The target was the RNA polymerase sigma-70 region 4 domain-containing protein from Methylophaga sp.

Target sequence: MTKIPSFIELKSILSTLTEKEARVIIARFGLKDRKAQTLELVGKSFGVTRERISQIEAKALPKLWTKALHLKAKPEDYLD

Starting nanobody, numbered sequentially: EVQLVESGGGLVQAGGSLRLSCVASGITYVQIMMAWYRQPPGNERDWVATILLSLTRYADSVKGRFTVSRDNAKNTLYLQMNSLEPEDTATYYCWDFDHKIWGQGTLVTVSS

Here is the predicted structure of the unmutated complex.
Amino acid sequence: MTKIPSFIELKSILSTLTEKEARVIIARFGLKDRKAQTLELVGKSFGVTRERISQIEAKALPKLWTKALHLKAKPEDYLD
Amino acid sequence: EVQLVESGGGLVQAGGSLRLSCVASGITYVQIMMAWYRQPPGNERDWVATILLSLTRYADSVKGRFTVSRDNAKNTLYLQMNSLEPEDTATYYCWDFDHKIWGQGTLVTVSS
């Protein structure tokens, strides 16, 4: 069985984002299908300009960074 | 089972460049947050760089010289090391924050 999921951790990290921001991030970086998409392609899919996607991403990424730091396990605790 | 395997280390003269790779196997989902650490001989493991999606942060000692990047299609994290100095000599490890595991390490030796 695959590990119980990065979906749980992904959902928790994404929880600081609006639904639209999360959808944009998932599509831009291919978090579910490993196929990152360009700003232009994502904009077309969402019916907005590439500039709007860029703005959404620029607002979302710092939120993810901050949340990930709060969830982050200290690597030194996992040394053998 | 998730495993990380580093490669690309070796002996290089000061001022030279190397690119390290960290290939993940056994993963189901795209890794969100990864890091590079290094352990100089006889010393503790020190942070080098972190990448979260497209955001990157670097230790002051490597800023401007090292670049972390990723190729999600290949499940690979890279560390491009330029302008290498003898003080960069260390075993380099990748760390996966999502799965909480270390790679086995790859040795980089920078000669003066």
């Amino acid at each position: 069985m695959t590990k119980i999921p990065s979906f749980i951790e992904l959902k928790s990290i994404l929880s600081t984002l609006t639904e639209k921001e999360a959808r944009v991030i998932i599509a831009r970086f291919g978090l579910k299908d490993r196929k990152a998409q360009t700003l232009e392609l994502v904009g077309k899919s969402f019916g907005v300009t590439r500039e709007r996607i860029s703005q959404i991403e620029a607002k979302a990424l710092p939120k993810l960074w901050t949340k990930a730091l709060h969830l982050k396990a200290k690597p030194e605790d996992y040394l053998d | 089972e998730v495993q990380l395997v580093e490669s690309g280390g070796g002996l290089v003269q000061a001022g030279g460049s190397l690119r390290l790779s960290c290939v993940a196997s056994g993963i189901t989902y795209v890794q969100i947050m990864m890091a590079w650490y290094r352990q100089p001989p006889g010393n503790e493991r020190d942070w080098v760089a972190t990448i979260l999606l497209s955001l990157t942060r670097y230790a002051d000692s490597v800023k401007g010289r090292f670049t972390v990047s990723r190729d999600n299609a290949k499940n690979t994290l890279y560390l491009q090391m330029n302008s290498l100095e003898p003080e960069d000599t260390a075993t380099y490890y990748c760390w996966d924050f999502d799965h909480k595991i270390w790679g086995q390490g790859t040795l980089v030796t920078v000669s003066s």

All structures and effects on binding described here came from computational prediction, not laboratory measurement.

The first mutant, combining p.Phe97Arg and p.Lys100Arg in CDR3, was predicted to bind about as well as the starting design. Arg97 traded packing on target Pro75 for contact with Ala73 and a salt bridge to Glu9, while Arg100 kept the lysine's bridge to that glutamate. Binder Trp102 lost its hydrogen bond to the target's Pro75 backbone and its contact with Leu79, possibly offsetting any gain. The starting design remained the template, the best design so far and the basis for further swaps.

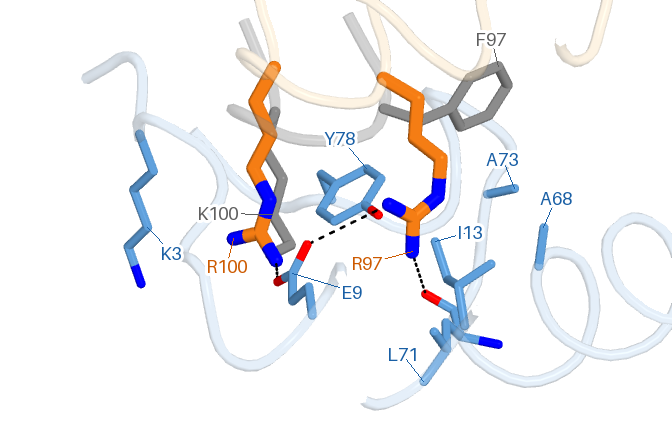
The p.Phe97Arg and p.Lys100Arg swaps, with old side chains gray, new ones orange, and target residues including Lys3, Glu9, Ala73 and Tyr78 blue. Here and below, any dashes link polar atoms that lie close in one sampled model; only those that persist from model to model count as bonds in the text.

Relative to the template, p.Arg57Pro in CDR2 with p.Trp95Tyr in CDR3 made the predicted interaction weaker. Arg57 had rested on target Trp65, and Trp95 on target Pro75 and Tyr78. The mutant could not be placed reliably, and neither swap could be blamed alone.

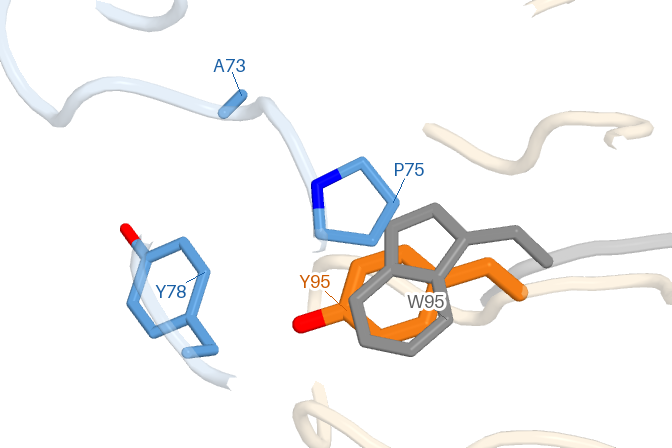
The p.Trp95Tyr swap beside target Ala73, Pro75 and Tyr78.

With only p.Arg57Trp present, the binder's modelled hold loosened. No dependable pose emerged, but a bulky ring may have fitted against target Trp65 less readily than the flexible arginine.

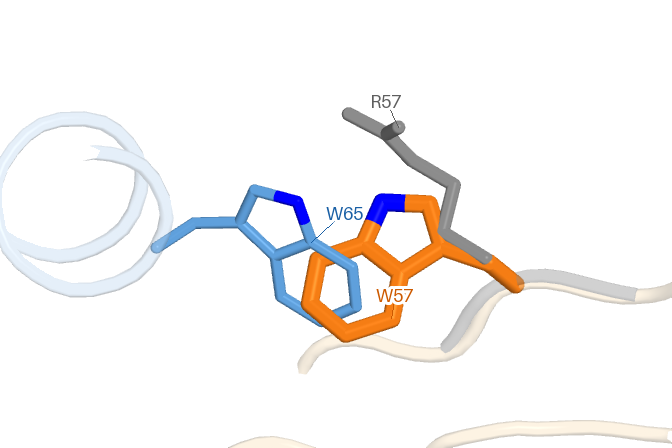
The p.Arg57Trp mutant laid onto the template's pose, with target Trp65.

The CDR2 mutant carrying p.Ser54Arg and p.Arg57Lys was computed to bind about as well as the template. Arg54 kept the serine's contact with target Phe29, reached Leu61 and formed a salt bridge with Glu57, but the nearby positive charge of target Arg28 may have cancelled the benefit. Binder Lys57 lay against target Trp65 as the arginine had.

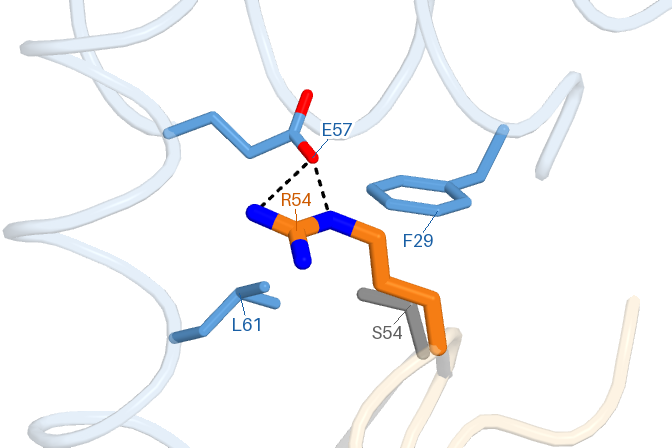
The p.Ser54Arg swap with target Phe29, Glu57 and Leu61.

Compared with the template, p.Phe97Met left the predicted interaction neither stronger nor weaker. The CDR3 ring had touched target Pro75, whereas methionine found no lasting partner, suggesting that this contact was dispensable in the starting design.

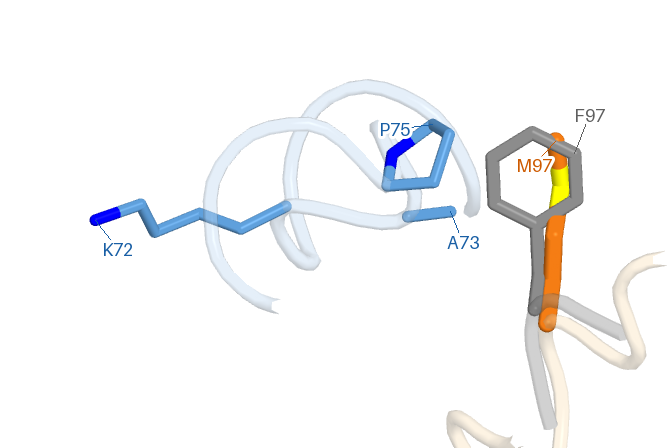
The p.Phe97Met swap near target Lys72, Ala73 and Pro75.

With p.Ser54Gly in place, the binder's grip was expected to hold. Glycine only grazed target Phe29 and Leu61, so the serine's packing against Phe29 had probably contributed little.

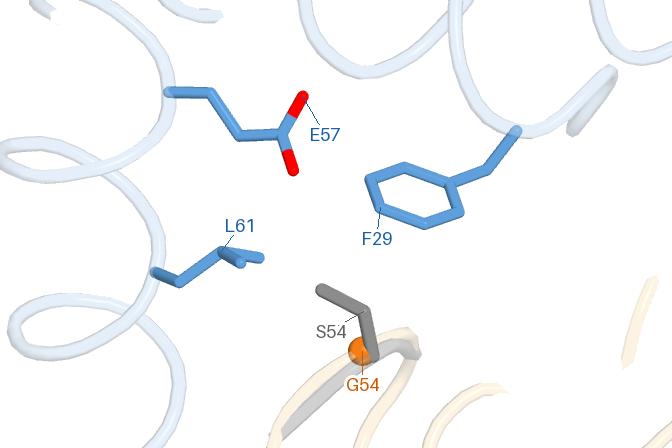
Target Phe29, Glu57 and Leu61 around p.Ser54Gly.

The p.Leu52Pro mutant was predicted to bind worse. This CDR2 leucine had nestled against Leu64 and Trp65 on a target helix. The mutant's placement was uncertain, but proline plausibly removed hydrophobic reach while constraining the binder's backbone.

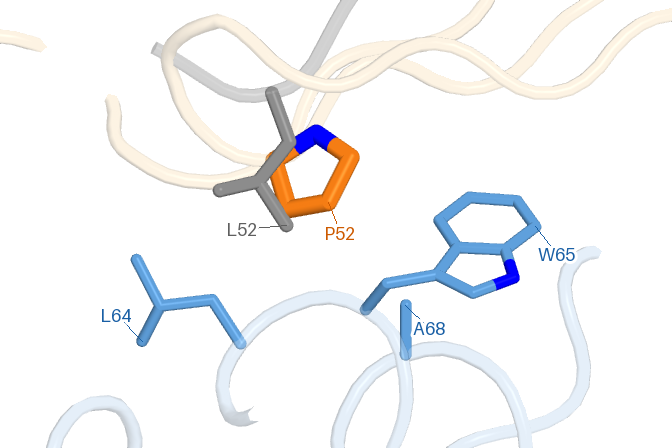
The p.Leu52Pro swap facing target Leu64, Trp65 and Ala68.

Relative to the template, p.Leu55Met in CDR2 left the computed binding strength about the same. Methionine covered target Leu61 and Trp65 as leucine had, consistent with one flexible hydrophobic chain standing in for another. Binder Phe97 lost contact with target Pro75 at no evident cost.

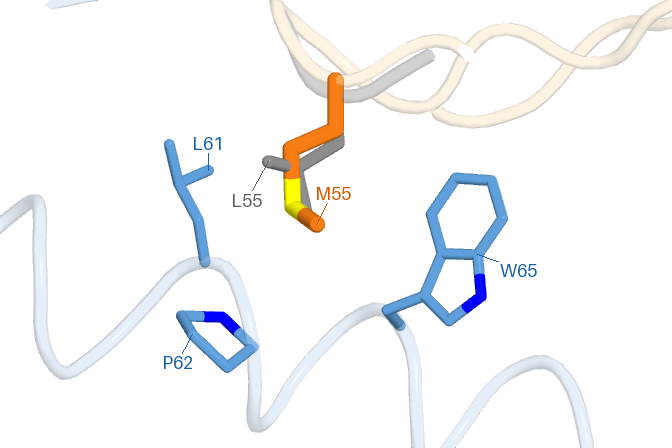
The p.Leu55Met swap with target Leu61, Pro62 and Trp65.

When p.Ile32Leu was present in CDR1, the modelled hold stayed much as it was. Leucine retained the contacts with target Leu10 and Ile13 and added Leu31, so this hydrophobic patch appeared to accept either isomer.

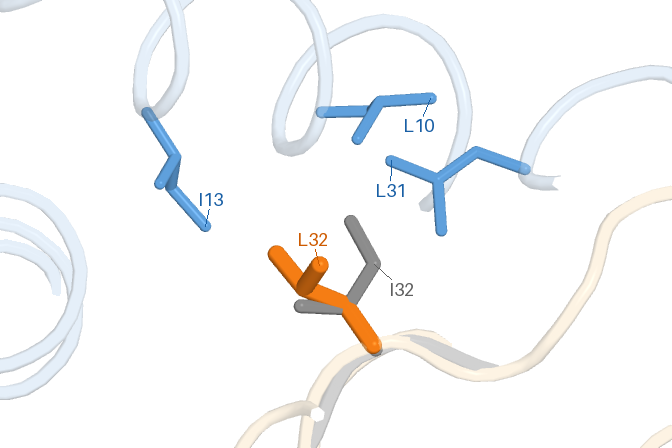
Target Leu10, Ile13 and Leu31 around p.Ile32Leu.

The p.Leu52Tyr mutant was expected to bind worse. It gave no trustworthy pose to compare with the leucine's packing on target Leu64 and Trp65. A larger ring with a polar tip may have been a poor match for that space.

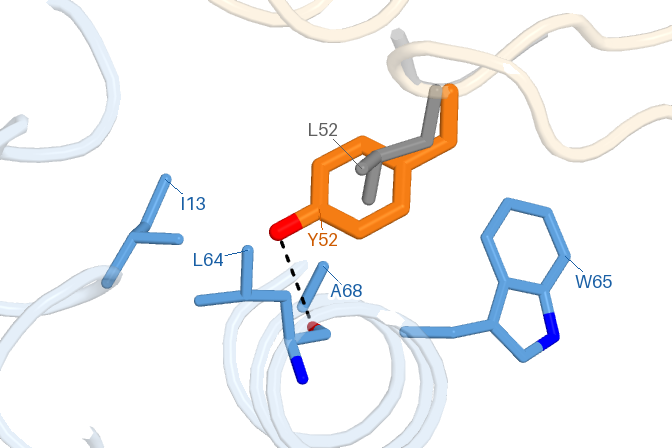
The p.Leu52Tyr swap among target Ile13, Leu64, Trp65 and Ala68.

Against the template, p.Thr28Lys in CDR1 made no clear difference to the predicted interaction. Threonine had only brushed target Arg34, while the lysine formed a backbone hydrogen bond to it, a kind of bond that does not require a lysine side chain. The starting design was still the template.

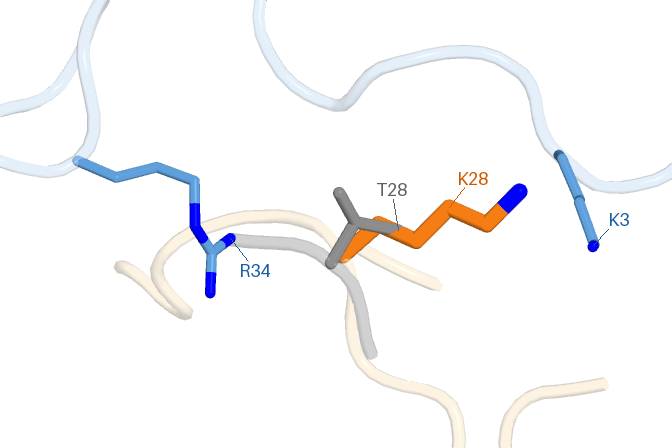
The p.Thr28Lys swap near target Lys3 and Arg34, with the old binder laid onto the new pose.

With p.Tyr29Asp in CDR1, the binder's predicted hold tightened. Tyrosine had lain across target Pro5, Ser6 and Phe7, whereas aspartate made a hydrogen bond to Ser6 and a backbone hydrogen bond to Arg34. A small polar residue seemed to suit this spot better than an aromatic ring. This mutant became the template.

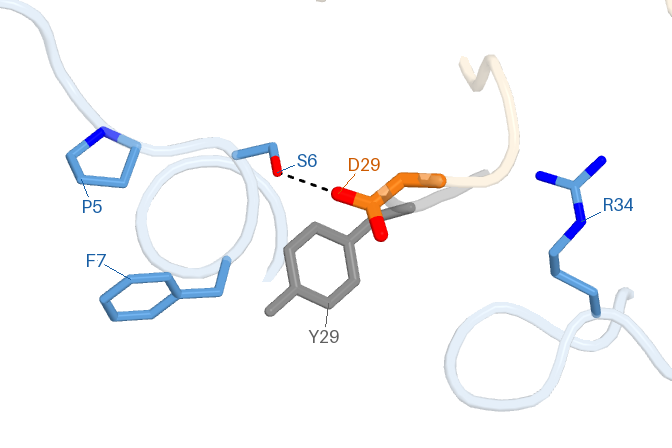
The p.Tyr29Asp swap with target Pro5, Ser6, Phe7 and Arg34.

The p.Leu53Met mutant was computed to bind worse than the new template. The CDR2 leucine had sat against target Phe29 and Leu61, and methionine additionally reached Ile25, Leu31 and Leu64. These broader contacts did not explain the decline.

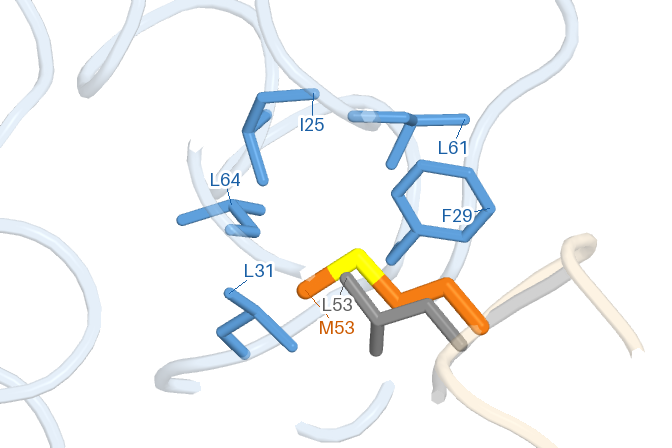
The p.Leu53Met swap among target Ile25, Phe29, Leu31, Leu61 and Leu64.

Relative to the template, p.Leu53Pro made the predicted interaction far weaker. No reliable arrangement of the complex was found. Proline probably could not replace the leucine against target Phe29 and Leu61, and it may also have distorted CDR2.

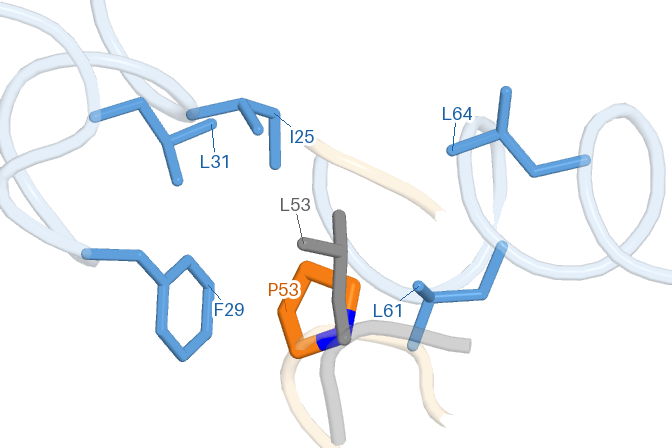
Target Ile25, Phe29, Leu31, Leu61 and Leu64 around p.Leu53Pro.

With p.Leu52Met and p.Asp98His together, the modelled hold loosened. Met52 kept target Leu64 and Trp65 and added Leu61. In CDR3, His98 removed a negative charge near target Glu9 and hydrogen-bonded to the Ile8 backbone. Elsewhere, binder Met33 gained contact with target Trp65, but binder Phe97 and Trp102 lost their packing on target Pro75 and Tyr78, respectively. Those losses may have mattered, though the effects of the swaps could not be separated.

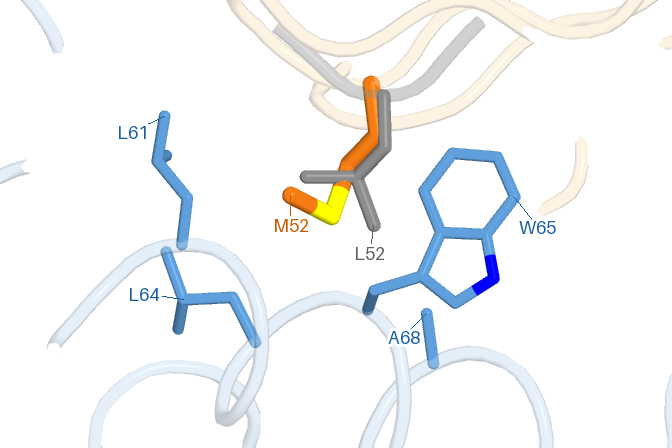
The p.Leu52Met swap beside target Leu61, Leu64, Trp65 and Ala68.

The mutant pairing p.Ser54Thr with p.Lys100Val was predicted to bind better. Thr54 stayed against target Phe29 and gained a hydrogen bond to Glu57. Val100 gave up the salt bridge to target Glu9 but remained on Ala73 and Tyr78, plausible partners for a small hydrophobic side chain. Target Arg34 gained a backbone hydrogen bond with binder Thr28 and lost its bond to binder Asn75. Neither swap was tested alone, and both entered the template.

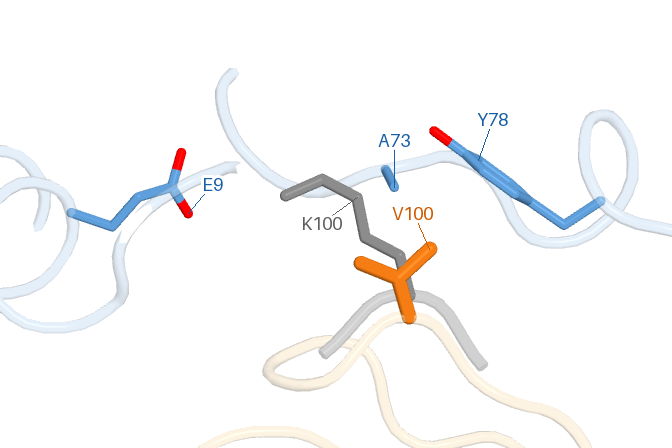
The p.Lys100Val swap with target Glu9, Ala73 and Tyr78.

Compared with that template, p.Thr56Val in CDR2 made the computed interaction stronger. Neither residue touched the target consistently, so the contacts offered no explanation, although replacing a hydroxyl with a methyl might have helped settle the loop. The swap was carried forward.

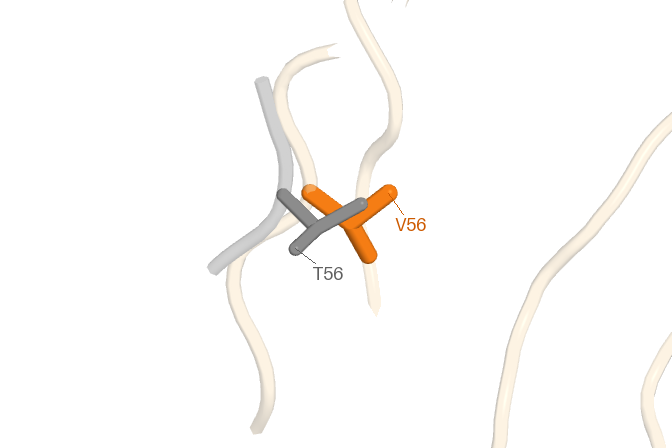
The p.Thr56Val swap, with no target residue near enough to draw.

Once p.Leu52Val was present, the predicted hold loosened greatly. Valine still touched target Trp65 but no longer reached Leu64, suggesting that it was too short to fill the leucine's place.

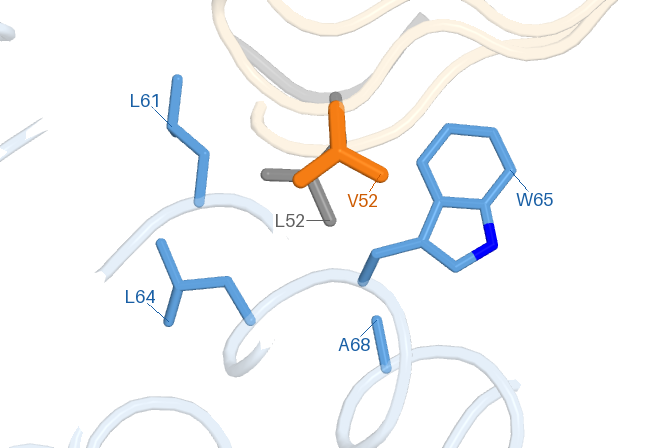
The p.Leu52Val swap facing target Leu61, Leu64, Trp65 and Ala68.

The p.Phe97His mutant was expected to bind far worse. Histidine preserved the phenylalanine's contacts with target Lys72 and Pro75 and added a hydrogen bond to the Ala73 backbone, while binder Trp102 lost its bond to the backbone of target Tyr78. That loss may have contributed, but the contacts did not readily explain so large a drop, particularly as methionine and arginine had been tolerated here in the starting design.

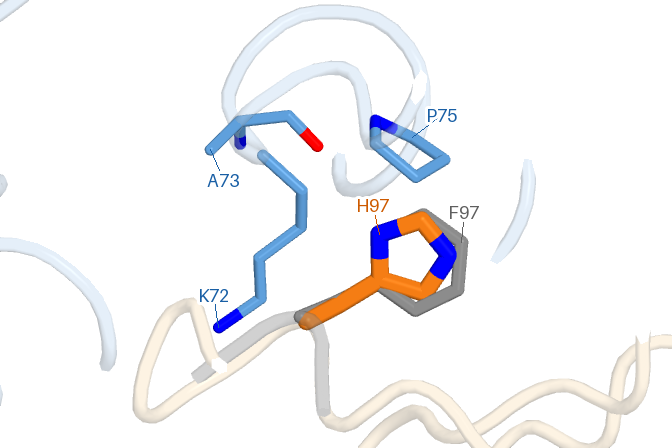
The p.Phe97His swap near target Lys72, Ala73 and Pro75.

The best design overall carried p.Tyr29Asp, p.Ser54Thr, p.Thr56Val and p.Lys100Val. It was predicted to bind far better than the starting nanobody, with moderate confidence in the modelled interface.

Final sequence: EVQLVESGGGLVQAGGSLRLSCVASGITDVQIMMAWYRQPPGNERDWVATILLTLVRYADSVKGRFTVSRDNAKNTLYLQMNSLEPEDTATYYCWDFDHVIWGQGTLVTVSS

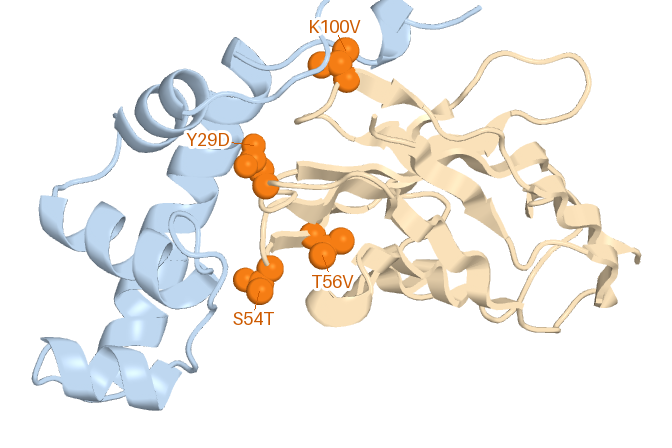
The whole final complex, with the target pale blue, the binder pale orange and side chains that differ from the start as orange spheres.

The predictions favored a hydrophobic CDR2 against target Phe29, Leu61, Leu64 and Trp65. Leucine did best at binder positions 52 and 53, while position 55 also accepted methionine. Position 57 appeared to prefer a long, flexible arginine or lysine, and valine was favored at 56 without steady target contact. Threonine at 54, bonding to target Glu57, was favored jointly with valine at 100.

Binder Tyr37, Arg45, Trp95, Phe97, Val100 and Trp102 covered a second patch around target Pro75, Tyr78 and Leu79, although the framework residues among them were never varied. In CDR1, the predictions preferred aspartate to tyrosine at 29 and accepted isoleucine or leucine at 32. They argued against proline at the CDR2 positions tried, any tested replacement of binder Leu52 or Leu53, tryptophan at 57 and histidine at 97. Extra contacts or salt bridges alone were no assurance of stronger predicted binding.